Scientist: The target is the DprA winged helix domain-containing protein from Hydrogenophaga: MLYTKTPQAWSTLPHPDVLGREAHTVILMANGRRSLRELSLLIGSDVTDLAFELCESGYLQPAAPAAQEQLLNE

The starting nanobody, numbered sequentially along its chain, is: EVQLQASGGGFVQPGGSLRLSCAASGANIGVDAAGWFRQAPGKEREFVSAIEDNGGDTHYYADSVKGRFTISRDNSKNTVYLQMNSLRAEDTATYYCAWEIEDDSFLETLYWGQGTQVTVSS

In silico complex, binder last:
Amino acid sequence: MLYTKTPQAWSTLPHPDVLGREAHTVILMANGRRSLRELSLLIGSDVTDLAFELCESGYLQPAAPAAQEQLLNE
Amino acid sequence: EVQLQASGGGFVQPGGSLRLSCAASGANIGVDAAGWFRQAPGKEREFVSAIEDNGGDTHYYADSVKGRFTISRDNSKNTVYLQMNSLRAEDTATYYCAWEIEDDSFLETLYWGQGTQVTVSS
């Protein structure tokens, strides 16, 4: 599953202190082309629980078209 | 090095229109998204609009500008635009563009342009 930002997430980008550095980094790195595993690898720590919290809070969402296309090609 | 040049601001009457442009130079690889933010004196910088590349363009708008502003991009010029119609006094702000760019290590960086002033007054 690939993840991207919501409009609510875009609103936080000028204010990295609002959600904290770790959440800000996860949001920035979620570009619609990365899985949670890939996010964790690039960031250097396991961000799976944080990413799910961000999804539940309305900051991240699945990138449905790219996720389907990637699954079919594997 | 990435540099962003925002332009198109000005003085306009309520109900008028302006078109902002933001050209990026120095990086043409891995541009994932671009957006517009604004800041009025004494207020925090707030989100206005964004355009995201996910196999086609996805457009995002703050509720306060939906139906009045349109974001678009021209990839051949590395430029994002904000068409602002039906302008109101509350739209008065310095408008900043931002570009989200992936580097060679697949890390994302958000680059900010210098602002362009938009003033809407009777």

All structures and binding effects here come from computation rather than measurement.

What does N54G do in the binder's CDR2?

Colleague: Predicted affinity is essentially unchanged. Asn54 has no stable contact to lose, and glycine only grazes the target's Asn31. The binder's Tyr60 gains a hydrogen bond to the backbone of target Lys5, without evident benefit. We keep the starting design as the baseline.

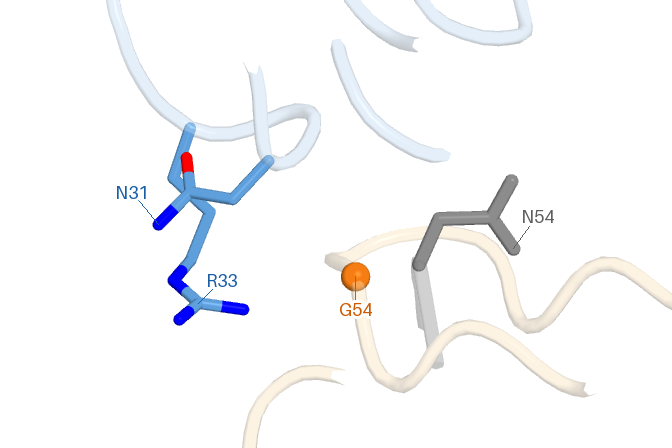
N54G is shown near target Asn31 and Arg33, with the old side chain in gray, the new in orange and target residues in blue. Only one of the repeated predictions is pictured each time, with dashes for its possible hydrogen bonds; the discussion ignores those that don't recur across predictions.

Scientist: What about F106V, in CDR3?

Colleague: The modelled interaction gets weaker. Phe106 rests against the target's Leu42, and its backbone hydrogen-bonds to target Arg34. Valine loses that bond and hardly reaches Leu42, while the binder's Glu108 slips off target Leu28 and Met29.

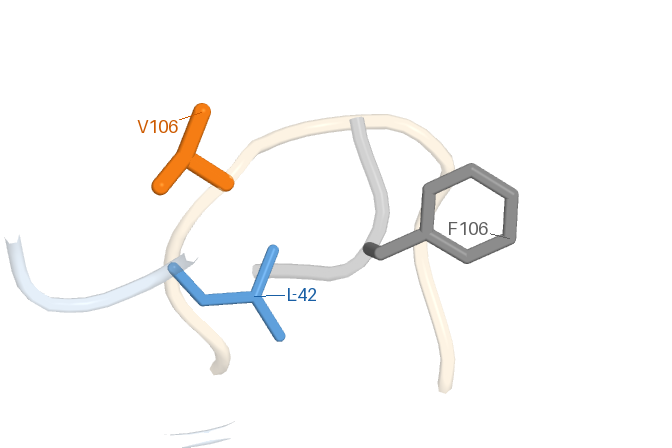
F106V is shown beside target Leu42, with the old binder laid onto the new pose.

Scientist: And F106G, with no side chain at all?

Colleague: It is predicted to bind about as tightly as the baseline, so it isn't adopted. Glycine gives up Leu42 but keeps the backbone bond to Arg34, and the Tyr60 bond appears again. The ring therefore seems dispensable, and valine's branching may instead disturb the loop's backbone.

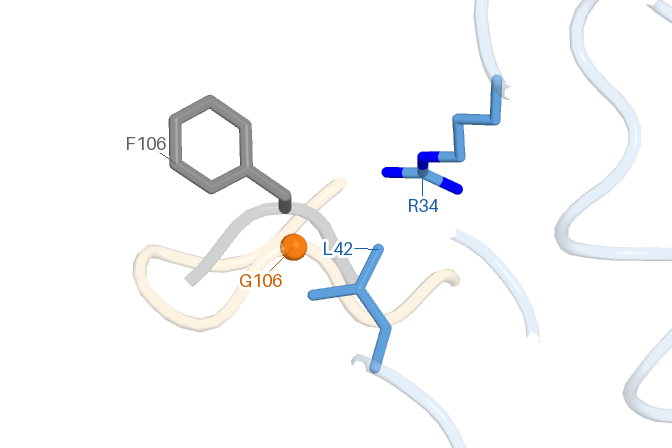
F106G is shown with target Arg34 and Leu42.

Scientist: Next door, what does S105T do?

Colleague: Predicted affinity holds level, and the baseline stays. Serine and threonine both just brush the target's Leu42, so the added methyl has little to engage. Tyr60 again bonds to the Lys5 backbone.

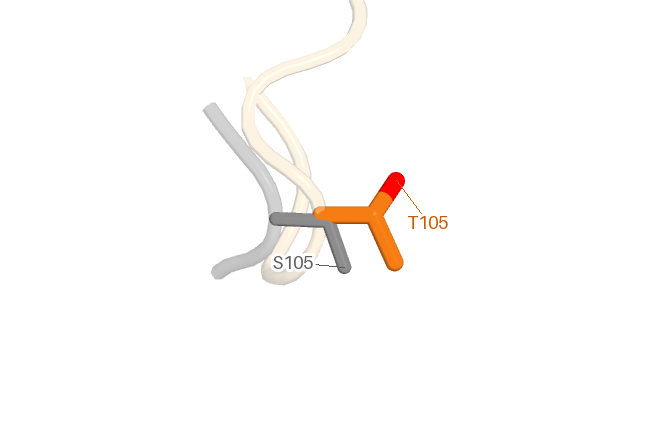
S105T is shown with no target residue close enough to be drawn.

Scientist: How does E108N fare, further along CDR3?

Colleague: The modelled interaction is about the same, so we leave it out. Glu108 lies against target Leu28, Met29 and Arg34, hydrogen-bonds to Asn31 and forms a salt bridge with Arg34. Asparagine loses the Asn31 bond but stays against Leu28 and Met29, hydrogen-bonding to Arg34 and the Leu28 backbone. A neutral polar group apparently serves as well as the charge.

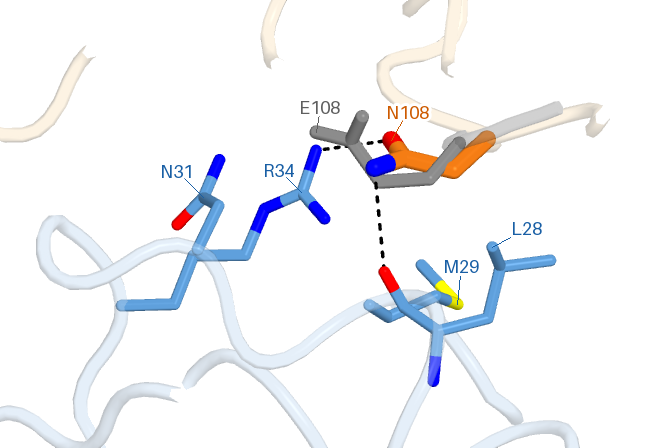
E108N is shown with target Leu28, Met29, Asn31 and Arg34.

Scientist: What happens with L110W, also in CDR3?

Colleague: This mutant is predicted to bind more weakly. Leu110 sits against the target's Leu13, and tryptophan reaches Trp10 and Leu28 as well. However, the binder's Ala33 loses Trp10, its Glu100 loses Leu28, and its Phe106 loses the bond to Arg34. The large ring may displace its neighbours.

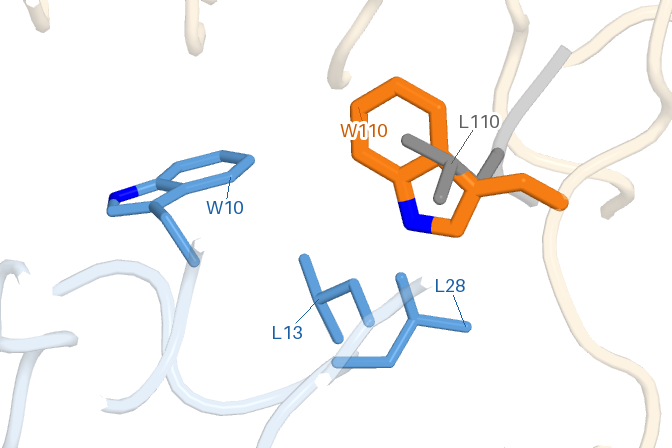
L110W is shown with target Trp10, Leu13 and Leu28.

Scientist: And the smaller ring of L110F?

Colleague: Predicted affinity decreases here too. Phenylalanine also extends from Leu13 to Trp10 and Leu28, but nothing is lost elsewhere, so the contacts don't explain the drop. Flexible leucine may simply fit this hydrophobic patch better than a flat ring.

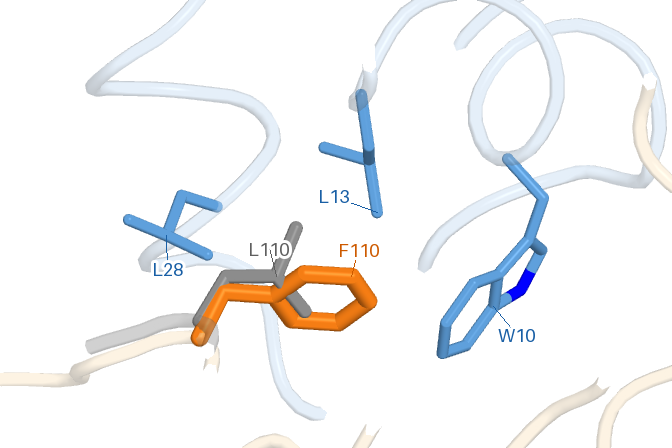
L110F is shown with target Trp10, Leu13 and Leu28.

Scientist: What about G30R+E108S, pairing CDR1 with CDR3?

Colleague: The modelled interaction gets stronger, and this becomes the baseline. Binder position 30 has no lasting target contact before or after. Ser108 keeps Met29 and hydrogen-bonds to Arg34, giving up the salt bridge, Leu28 and Asn31. The binder's Glu102 now bonds to Asn31, and its Leu107 takes over Leu42 from Phe106. A smaller side chain may let CDR3 settle differently, but neither change can be credited alone.

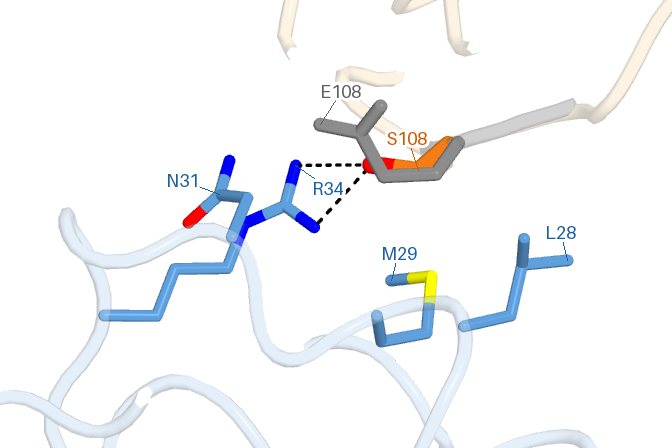
E108S is shown with target Leu28, Met29, Asn31 and Arg34.

Scientist: From there, what does E100T do in CDR3?

Colleague: Predicted affinity decreases. Glu100 forms a salt bridge with the target's Lys5 and leans on Leu28. Threonine loses Lys5 and only skims Leu28, probably because its polar group doesn't extend far enough.

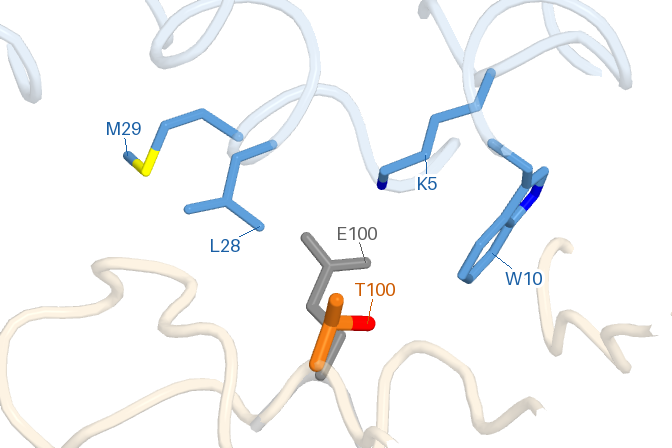
E100T is shown with target Lys5, Trp10, Leu28 and Met29.

Scientist: How about E102Y+F106W in the same loop?

Colleague: The modelled interaction gets much weaker. Glu102 bonds to target Asn31 and forms salt bridges with Arg33 and Arg34, whereas tyrosine scarcely meets those arginines. Trp106 keeps the backbone bond and reaches Leu42, but the binder's Ser108 loses Met29 and its Leu110 loses Leu13. Removing an acid from this basic patch is a plausible cause, though the tryptophan may contribute.

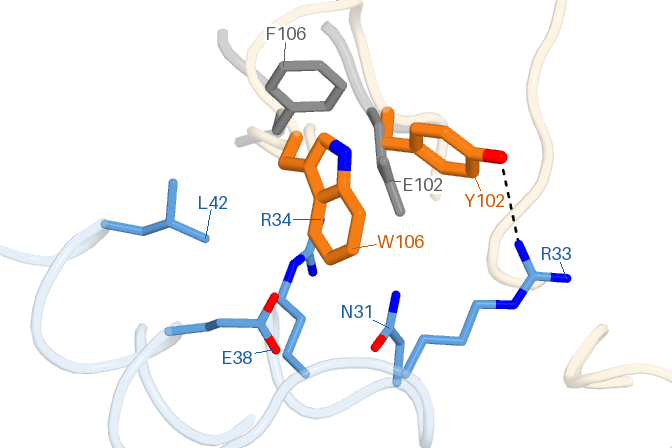
E102Y+F106W is shown with target Asn31, Arg33, Arg34, Glu38 and Leu42.

Scientist: What does S108W give?

Colleague: It is predicted to bind far more weakly. Tryptophan lies against Met29 and Arg34 but lacks serine's hydrogen bond. The binder's Asp32 and Glu52 gain salt bridges, yet its Ala33, Tyr60 and Glu102 lose Trp10, Pro7 and Asn31, respectively. Such scattered effects suggest that the bulk shifts the whole fit.

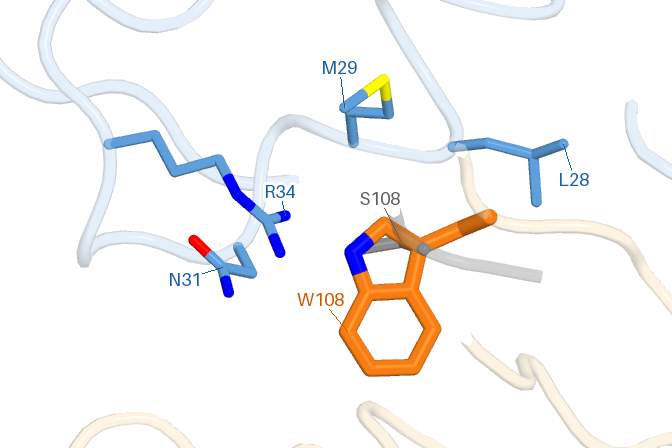
S108W is shown with target Leu28, Met29, Asn31 and Arg34.

Scientist: Back in CDR2, what about E52S?

Colleague: Predicted affinity goes down. Glu52 hydrogen-bonds to the target's Thr4, while serine makes no consistent contact. It is probably too short to span the gap.

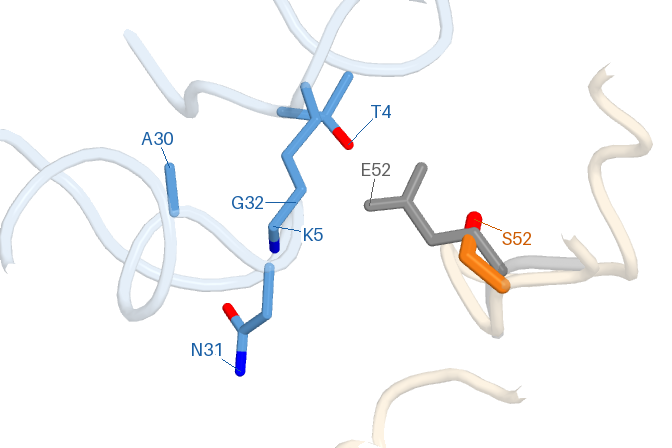
E52S is shown with target Thr4, Lys5, Ala30, Asn31 and Gly32.

Scientist: How does L110F behave on the current baseline?

Colleague: Again the modelled interaction gets weaker. The ring adds Trp10 and Leu28 to leucine's contact with Leu13, and the binder's Phe47 gains Pro7. But its Tyr60 loses Trp10 and its Ser108 loses Met29. In both backgrounds, touching more of the target fails to help.

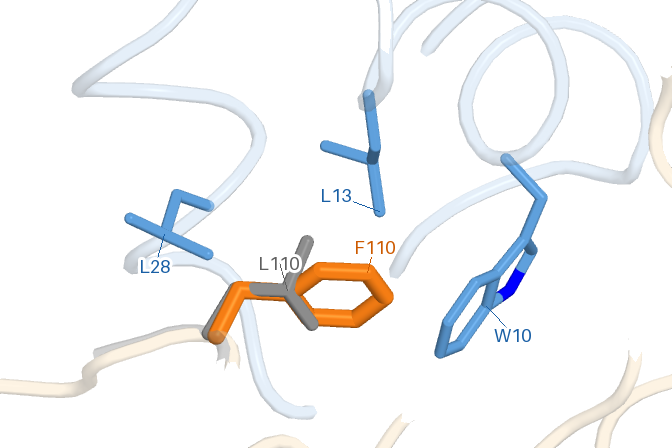
L110F is shown on this baseline with target Trp10, Leu13 and Leu28.

Scientist: And E52Q?

Colleague: This mutant is predicted to bind more tightly and becomes the baseline. Glutamine trades the Thr4 bond for hydrogen bonds to target Trp10 and the Lys5 backbone. It has glutamate's reach but can donate hydrogen bonds as well as accept them, which may suit this spot. The binder's Asn54 now meets Thr4, and its Tyr60 touches Thr6 and bonds to Gln61. Its Asp53 and Glu102 lose their hydrogen bonds to Arg33 and Asn31, respectively.

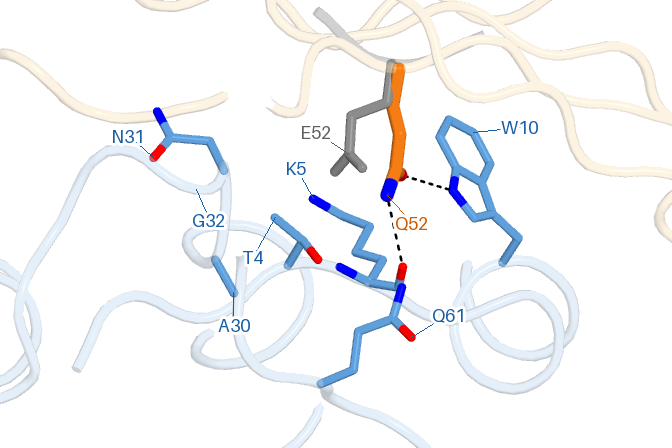
E52Q is shown with target Thr4, Lys5, Trp10, Ala30, Asn31, Gly32 and Gln61.

Scientist: What does A34N do in the binder's CDR1?

Colleague: Predicted affinity increases, so we carry it forward. Both alanine and asparagine make only glancing contact with target Trp10, which explains little. The binder's Asp53 gains a salt bridge with target Arg33, so the effect may be indirect, through the positioning of the loops.

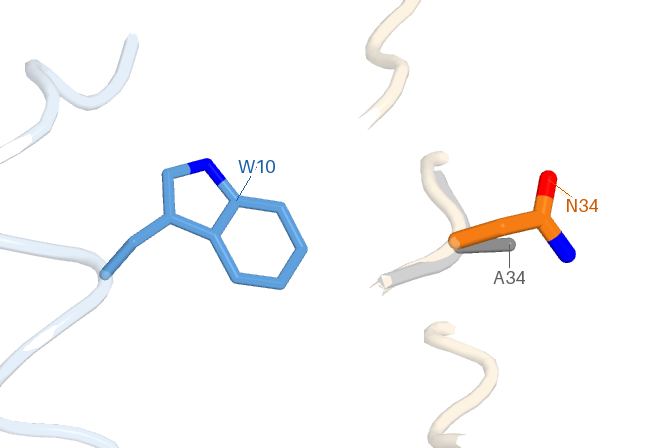
A34N is shown with target Trp10.

Scientist: What about E100N?

Colleague: The modelled interaction gets stronger, and this change joins the baseline. Asparagine replaces the Lys5 salt bridge with a hydrogen bond and also bonds to the backbone of target Leu28. The binder's Leu110 now reaches Leu28 too. Taken with the threonine mutant, this suggests that polar contact with Lys5 matters more than a negative charge.

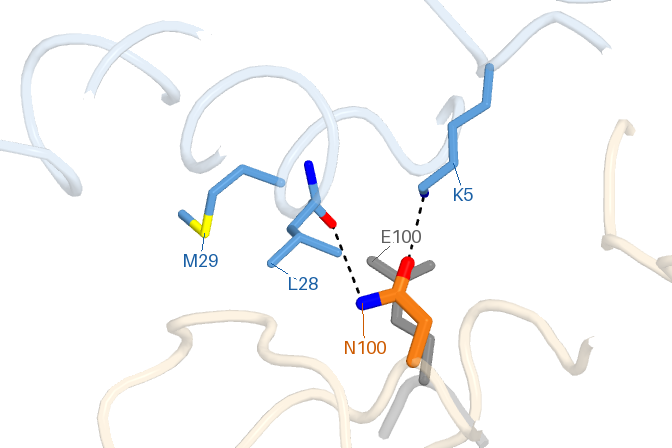
E100N is shown with target Lys5, Leu28 and Met29.

Scientist: And D32Y, in CDR1?

Colleague: It is predicted to bind more weakly, so Asp32 stays. Aspartate both touches and hydrogen-bonds to the target's Asn31. Tyrosine keeps the contact but loses the bond, and removing a negative charge near the target's arginines may also cost something.

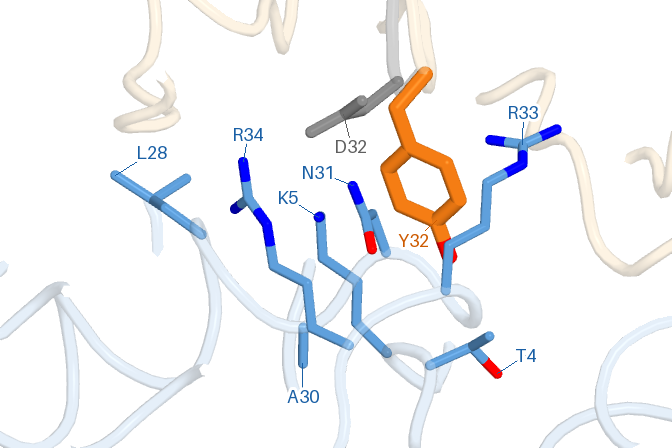
D32Y is shown with target Thr4, Lys5, Leu28, Ala30, Asn31, Arg33 and Arg34.

Scientist: Which design comes out best overall?

Colleague: The one carrying G30R+A34N+E52Q+E100N+E108S. It is predicted to bind far more tightly than the start, and its modelled interface is confident. Its sequence is: EVQLQASGGGFVQPGGSLRLSCAASGANIRVDANGWFRQAPGKEREFVSAIQDNGGDTHYYADSVKGRFTISRDNSKNTVYLQMNSLRAEDTATYYCAWNIEDDSFLSTLYWGQGTQVTVSS

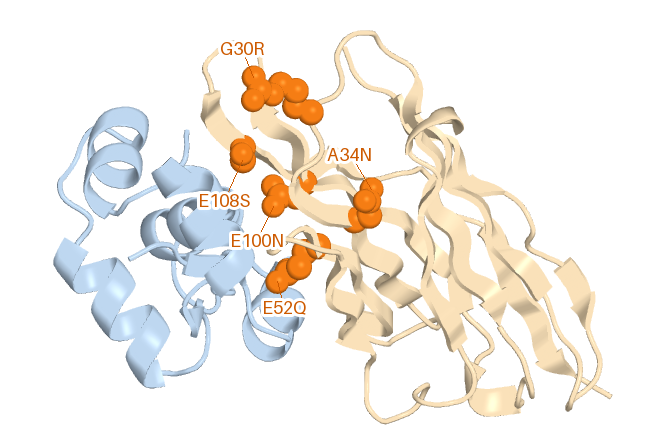
The final complex is shown with the target in pale blue, the binder in pale orange and the side chains that differ from the start as orange spheres.

Scientist: So what does this target want from a binder?

Colleague: The best model covers target Trp10 and Pro14 mainly with framework residues: Phe37, Phe47 and Tyr60 meet the tryptophan, while Phe37, Arg45 and Trp112 meet the proline. None of these is varied, so their importance is inferred from contacts. Binder Leu107 and Leu110 cover the target's hydrophobic Leu13, Leu28, Met29 and Leu42.

Around those patches, the predictions favor well-placed polar groups. Neutral amides at binder positions 52 and 100 bond to target Lys5, Trp10 and the Leu28 backbone, and asparagine at 34 seems to help indirectly. The binder's acidic Asp32, Asp53 and Glu102 face target Asn31, Arg33 and Arg34. Position 108 suits a polar side chain able to bond to Arg34, with serine favored alongside Arg30. Position 106 appears to need its backbone bond more than its ring.

The predictions disfavor aromatic rings at binder positions 32, 108 and 110, the aromatic pair at 102 and 106, valine at 106, and side chains at 52 or 100 that fall short of their polar partners.